User: The target is a winged helix-turn-helix domain-containing protein from Methanosarcinaceae.

Target sequence: MENDYCIDIGLAAGAVYSELENGDRNLTQLRKHIIDNGYDANTFLMALGWLAREDKVCIIKQNNKWSICLK

Starting minibinder: NEAEEEAEIEKLYQNDPMTMEEFTRLTLMWGEHARLIRSGASLRSIIRQTEEILKEAKKYAGKSAFALEFVLSSKQKLKLYKAKLAQ

Here is the predicted structure of the unmutated complex.
């Protein structure tokens, strides 16, 4: 069980990073993309948190819109 | 249609009262949860971190869809971890 979580977090973080390499994304669109690729909402949140702790992403709220960007 | 659903979902998050700082803090707490898992921390440490996330997210869950998502995710994880601890 924990090994599956470790693998999923790494794979999901890679998927989030790869999508962001294509440009900044609206938070909702990024979340939907990751879920459509077979990850659950928990794993998306963990992947986003993982990248944020590594200082690889910015989480921005402007004009009541949420965007995620690569640093 | 799909475009209308996406606009409704974005509008919901657009109206979310959570500040950028509050959302970032919860997201980083999930990041620490993920770090504990990948570093092989004890199940008790992981439970303690997950309980802290739940406590923090509950402060906003009555008004915030983001916070409710953190609450539900934390509760699901705690159920699994506590069952594993009891084995």
């Amino acid at each position: 069980m924990e090994n599956d979580y470790c693998i999923d977090i790494g794979l999901a973080a890679g998927a989030v990073y790869s999508e962001l390499e294509n440009g900044d994304r609206n938070l909702t669109q990024l979340r939907k993309h990751i879920i459509d690729n077979g990850y659950d909402a928990n794993t998306f949140l963990m992947a986003l948190g993982w990248l944020a702790r590594e200082d690889k992403v910015c989480i921005i709220k402007q004009n009541n819109k949420w965007s995620i960007c690569l640093k | 249609n799909e475009a209308e659903e996406e606009a409704e979902i974005e509008k919901l998050y657009q109206n979310d009262p959570m500040t950028m700082e509050e959302f970032t803090r919860l997201t980083l707490m999930w990041g620490e949860h993920a770090r504990l898992i990948r570093s092989g921390a004890s199940l008790r440490s992981i439970i303690r971190q997950t309980e802290e996330i739940l406590k923090e997210a509950k402060k906003y869950a009555g008004k915030s869809a983001f916070a409710l998502e953190f609450v539900l995710s934390s509760k699901q994880k705690l159920k699994l971890y506590k069952a594993k601890l009891a084995q």

All structures and outcomes here are model predictions, untested by experiment. What does the binder mutation E10S do?

Expert: It is predicted to be tolerated. In the binder's first helix, Glu10 hydrogen-bonds to target Asn26, whereas serine rests against target Thr28. The trade appears even, and the starting design remains the running best.

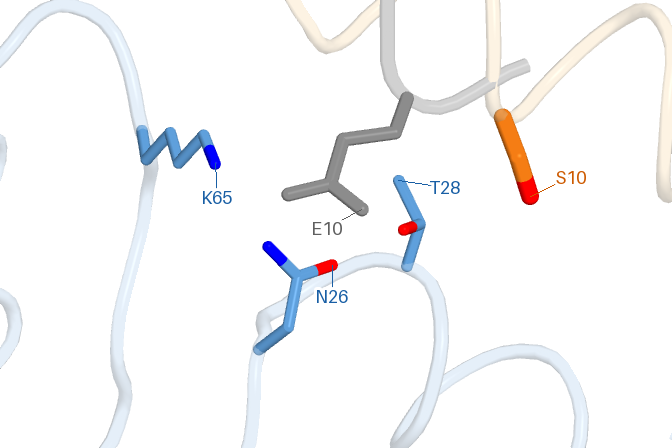
E10S beside target Asn26, Thr28 and Lys65, with the old side chain gray, the new one orange and target residues blue. Only one of the repeated predictions is pictured each time, with dashes for its possible hydrogen bonds; the text follows the consensus of the predictions, so the two can differ.

User: And Q14H, in the same helix?

Expert: Computed binding holds steady. Gln14 lies against target Asn64; histidine keeps that contact, hydrogen-bonds to its backbone and reaches target Lys65, without evident benefit.

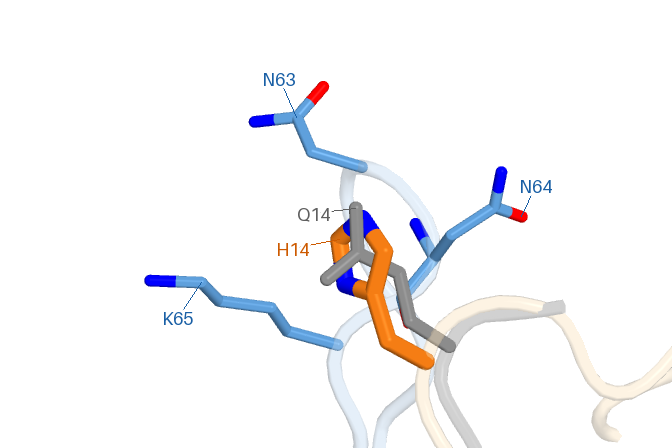
Q14H with target Asn63, Asn64 and Lys65.

User: What about Y81T, in helix 4?

Expert: Predicted binding is about the same. Tyr81 only grazes target Tyr5, and threonine makes no lasting contact, so there is probably little to lose.

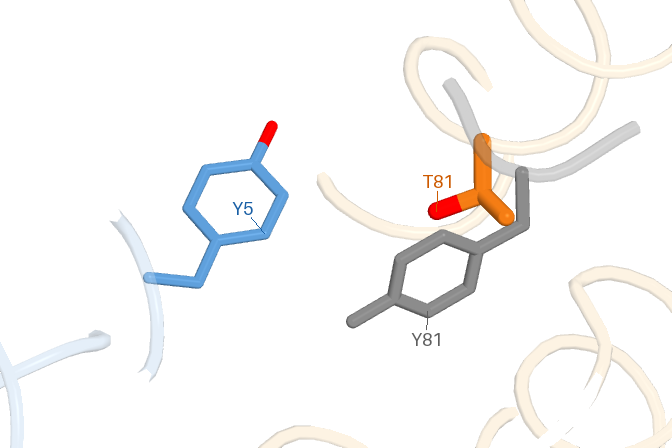
Y81T near target Tyr5.

User: How does E69W fare?

Expert: It ties with the running best in silico. Glu69, in helix 4, gives up a salt bridge to target Arg31, while tryptophan spreads over target Arg31, Ala41, Phe44 and Leu45. Binder Tyr13 also leaves target Thr28. The added packing may simply offset these losses.

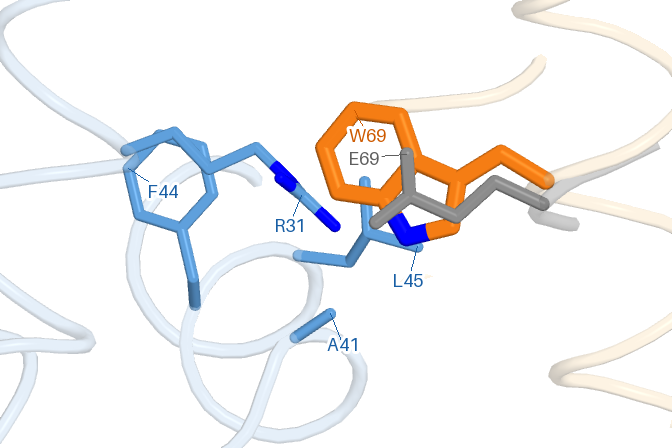
E69W among target Arg31, Ala41, Phe44 and Leu45.

User: What happens with F23E+Q76F?

Expert: The pair is predicted to be severely damaging. Phe23, in helix 2, normally nestles against target Leu27, Ile59 and Trp66, while Gln76, in helix 4, skims target Asn42. The variant cannot be placed reliably, so its contacts are unknown. A charge on that hydrophobic patch is a plausible cause, but neither mutation is assessed alone.

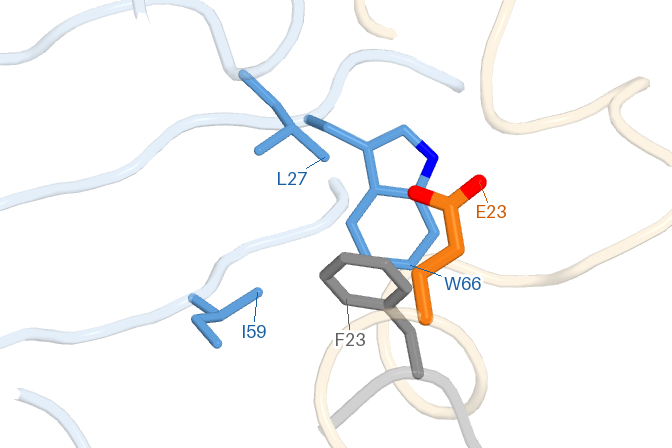
F23E overlaid on the earlier design's pose, with target Leu27, Ile59 and Trp66.

User: And E32D+E69D?

Expert: Computed binding hardly moves. Asp32, in helix 2, keeps the salt bridge to target Arg53 but loses the packing against it, and Asp69 still pairs with target Arg31. Shorter acids apparently suffice.

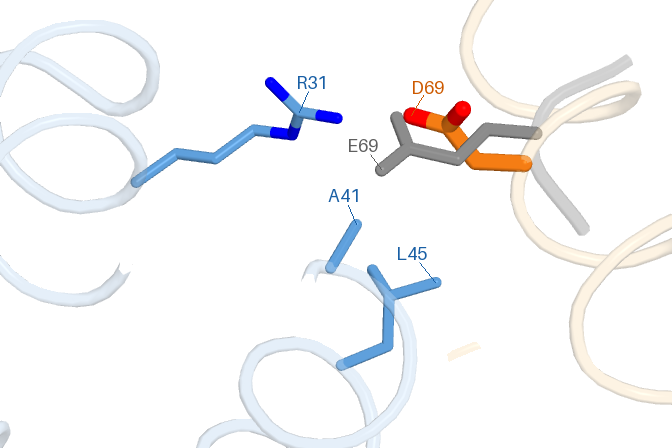
E69D with target Arg31, Ala41 and Leu45.

User: What does I37W do in helix 2?

Expert: It is predicted to be tolerated, with no gain. Ile37 brushes target Glu2, Tyr5, Cys6 and Ile9, whereas tryptophan settles on Tyr5. There seems to be room for bulk here, but no reward.

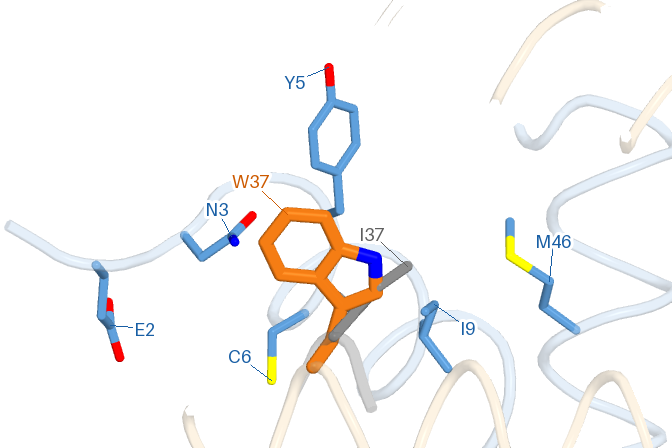
I37W near target Glu2, Tyr5, Cys6 and Ile9.

User: How about Q14L+E32W?

Expert: Predicted binding is far weaker. Gln14 normally contacts target Asn64 and Glu32 pairs with target Arg53, but no dependable arrangement emerges for the variant. Losing the salt bridge that aspartate preserves may matter, though Leu14 could also be responsible.

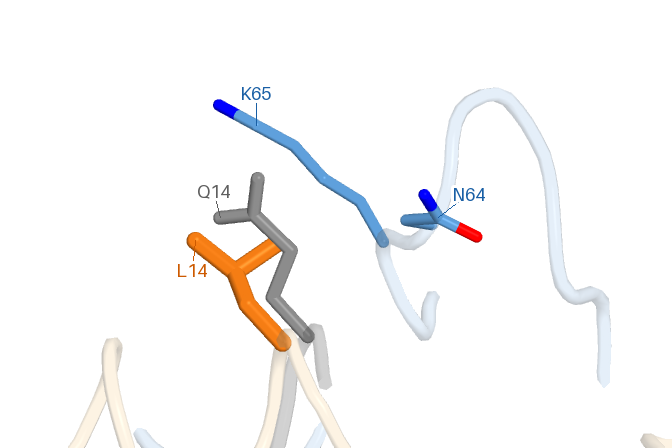
Q14L superimposed on the earlier design's pose, beside target Asn64 and Lys65.

User: And T24I, in helix 2?

Expert: It underperforms in silico. Thr24 hardly reaches target Ile59, while isoleucine sits against it. That looks favorable, so the contacts do not explain the decline.

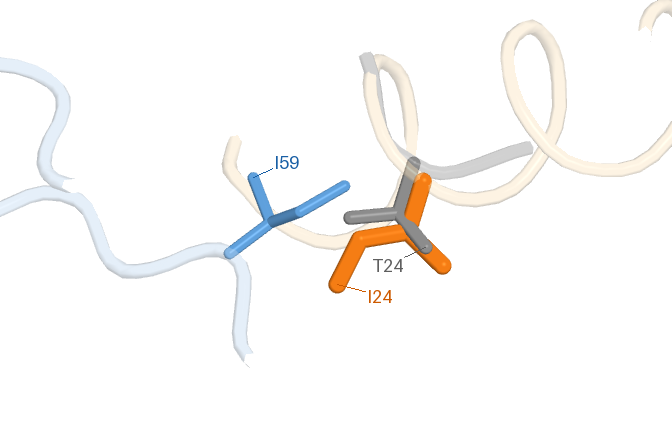
T24I next to target Ile59.

User: What comes of E10A?

Expert: Predicted binding is essentially unchanged, leaving the starting design as the running best. Alanine drops the hydrogen bond to target Asn26 and only brushes target Thr28. Together with E10S, this suggests that the bond is dispensable.

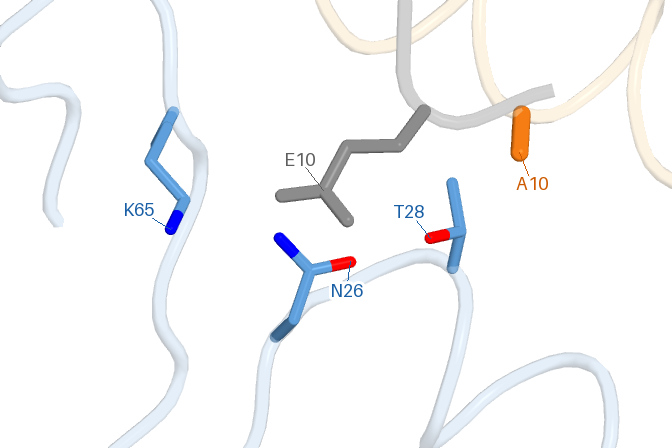
E10A with target Asn26, Thr28 and Lys65.

User: The next step is F66Y+F70S, both in helix 4. What is the result?

Expert: Computed binding goes up sharply, and this variant becomes the running best. Phe66 contacts target Leu27 and Trp66, whereas Tyr66 contacts target Leu27 and Leu45. Phe70 leans on that same Leu45, which the small Ser70 scarcely reaches.

Elsewhere, binder Asn15 gains a hydrogen bond to target Asn64, and binder Asp16 bonds to it backbone to backbone. Binder Tyr13 shifts from target Thr28 to Leu27, and binder Met20 loses target Ile59 and Lys61. The binder may be settling into a better fit, but neither mutation can be credited separately.

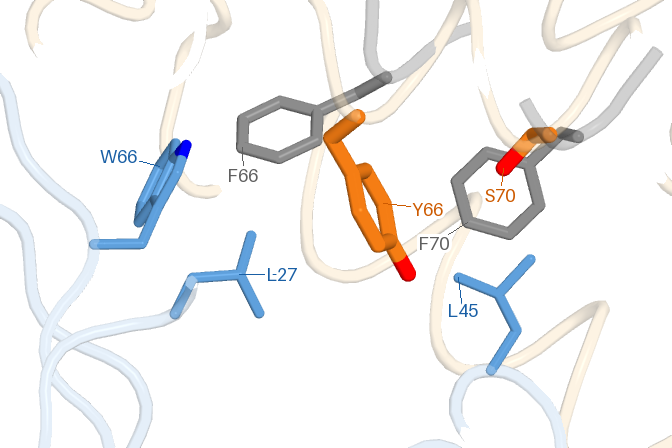
F66Y+F70S with target Leu27, Leu45 and Trp66.

User: On that background, what does T27V do?

Expert: It is predicted to boost binding and is carried forward. Thr27, in helix 2, touches target Leu48; valine touches both Leu48 and Ile59, and binder Met20 regains Ile59. Replacing a hydroxyl with a methyl keeps the branched shape and probably suits these nonpolar neighbors better.

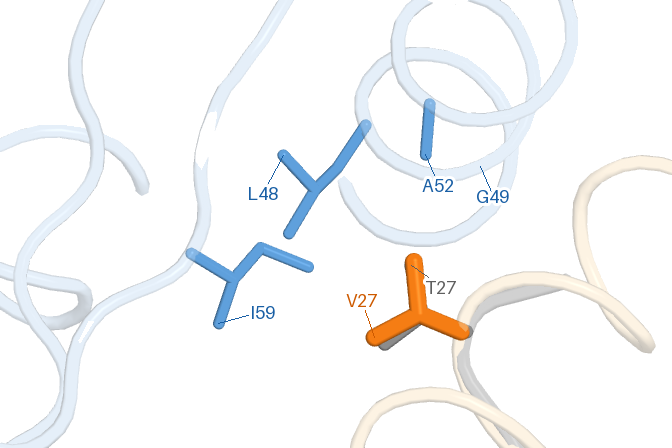
T27V among target Leu48, Gly49, Ala52 and Ile59.

User: And S73P, in helix 4?

Expert: Computed binding goes down, so serine stays. Ser73 meets target Asn42, and proline adds target Leu45. Binder Trp30 and Ile37 gain target Asn42 and Met46, respectively, while binder Tyr13 and Glu69 lose packing with target Arg31 and Ala41. Proline lacks the backbone hydrogen-bond donor that a helix uses, so distortion may outweigh the gains.

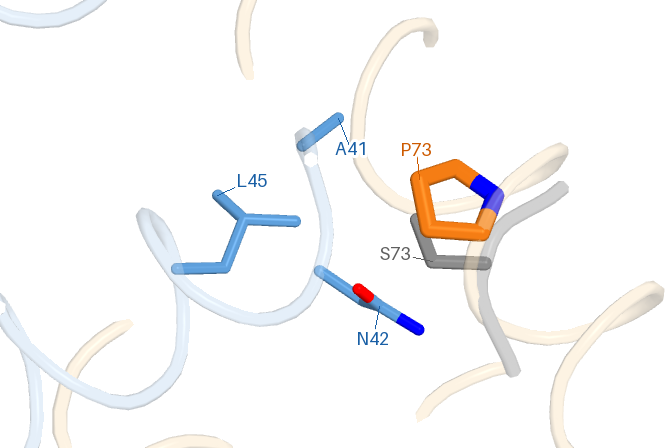
S73P beside target Ala41, Asn42 and Leu45.

User: How does F23Q+L28V compare?

Expert: It underperforms the running best by a wide margin in silico. Gln23 retains target Trp66 but loses Leu27 and Ile59. Farther along helix 2, Leu28 rests on target Ala52, while valine merely grazes target Arg53. The hydrogen bonds from binder Asn15 and Asp16 to target Asn64 vanish, as does binder Tyr13's contact with target Arg31. Lost hydrophobic packing is a likely cause, though the two mutations cannot be disentangled.

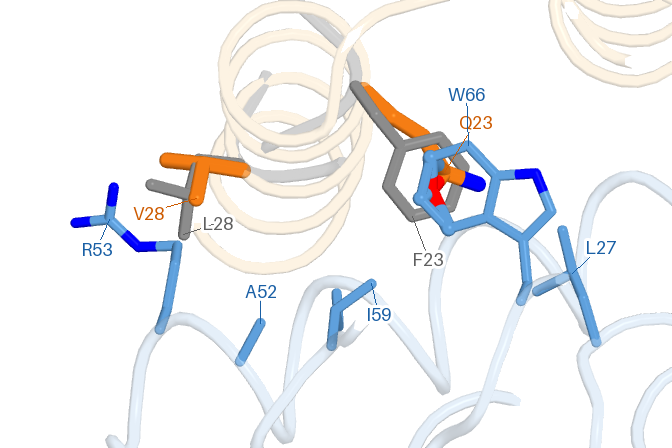
F23Q+L28V with target Leu27, Ala52, Arg53, Ile59 and Trp66.

User: What about Y13S, in helix 1?

Expert: It is predicted to be advantageous and joins the running best. Tyr13 lies across target Leu27, Thr28 and Arg31, whereas serine only skims target Thr28 and Lys65. Binder Glu69 moves its packing from target Arg31 to Leu45, while still forming a salt bridge with Arg31. The ring may crowd this region, but the contacts alone do not explain the gain.

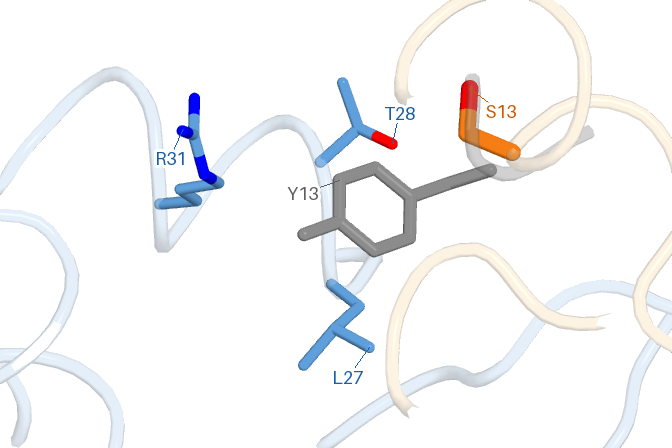
Y13S near target Leu27, Thr28 and Arg31.

User: And P17G+M20E?

Expert: Computed binding stays level, so the pair is not kept. Loop position 17 has only a glancing contact with target Lys61 either way. In helix 2, Glu20 keeps methionine's contacts with target Ile60 and Trp66, trades Ile59 for Lys61 and hydrogen-bonds to that lysine's backbone. Binder Glu6 loses its salt bridge to target Arg31, and binder Arg38 leaves target Cys6. Gains and losses may cancel.

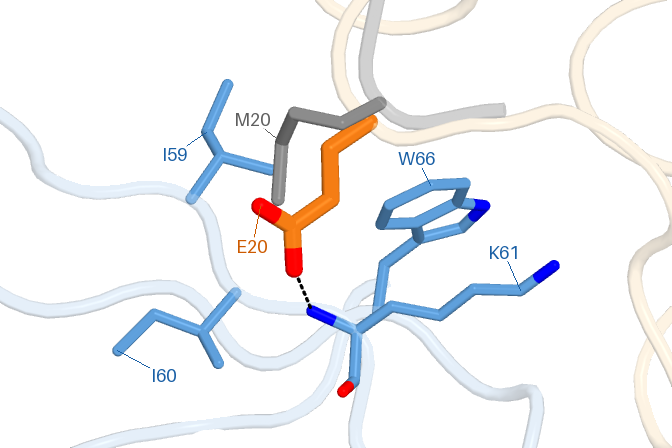
M20E with target Ile59, Ile60, Lys61 and Trp66.

User: Which design ranks highest overall?

Expert: The one carrying Y13S+T27V+F66Y+F70S, whose predicted binding is much stronger than the starting design's.

Its sequence: NEAEEEAEIEKLSQNDPMTMEEFTRLVLMWGEHARLIRSGASLRSIIRQTEEILKEAKKYAGKSAYALESVLSSKQKLKLYKAKLAQ

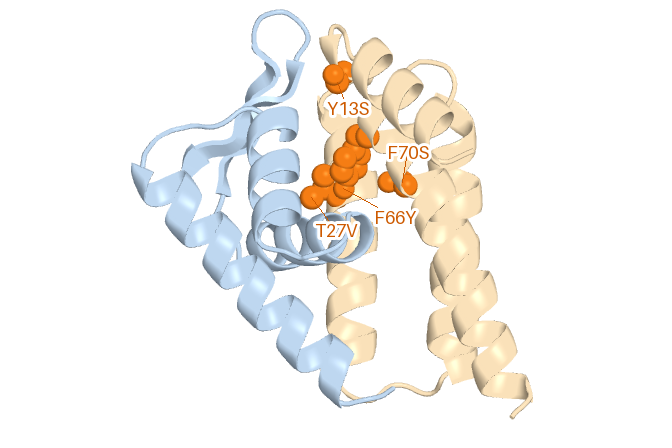
The whole final complex, with the target pale blue, the binder pale orange and side chains that differ from the start as orange spheres.

User: What does this target want from a binder?

Expert: The predictions favor a hydrophobic face on binder helix 2: aromatic Phe23 against target Leu27, Ile59 and Trp66, compact Val27 against target Leu48 and Ile59, and Leu28 against target Ala52. Binder Trp30, never varied, extends this face over target Leu45 and Met46. They also favor Tyr66 together with a small Ser70 in helix 4, and serine over tyrosine at binder position 13.

Around that core, the preferred model pairs acids at binder positions 32 and 69 with target Arg53 and Arg31, although 69 also accepts tryptophan. Binder loop residues Asn15, Asp16 and Met18 supply hydrogen bonds around target Lys61 and Asn64. Binder positions 10, 37 and 81 tolerate the replacements tried on the starting design.

The predictions argue against proline at binder position 73 and isoleucine at 24. Polar residues at 23, valine at 28 and the Q14L+E32W combination also look risky, though that evidence comes only from paired mutations. Extra contact alone does not reliably raise computed binding.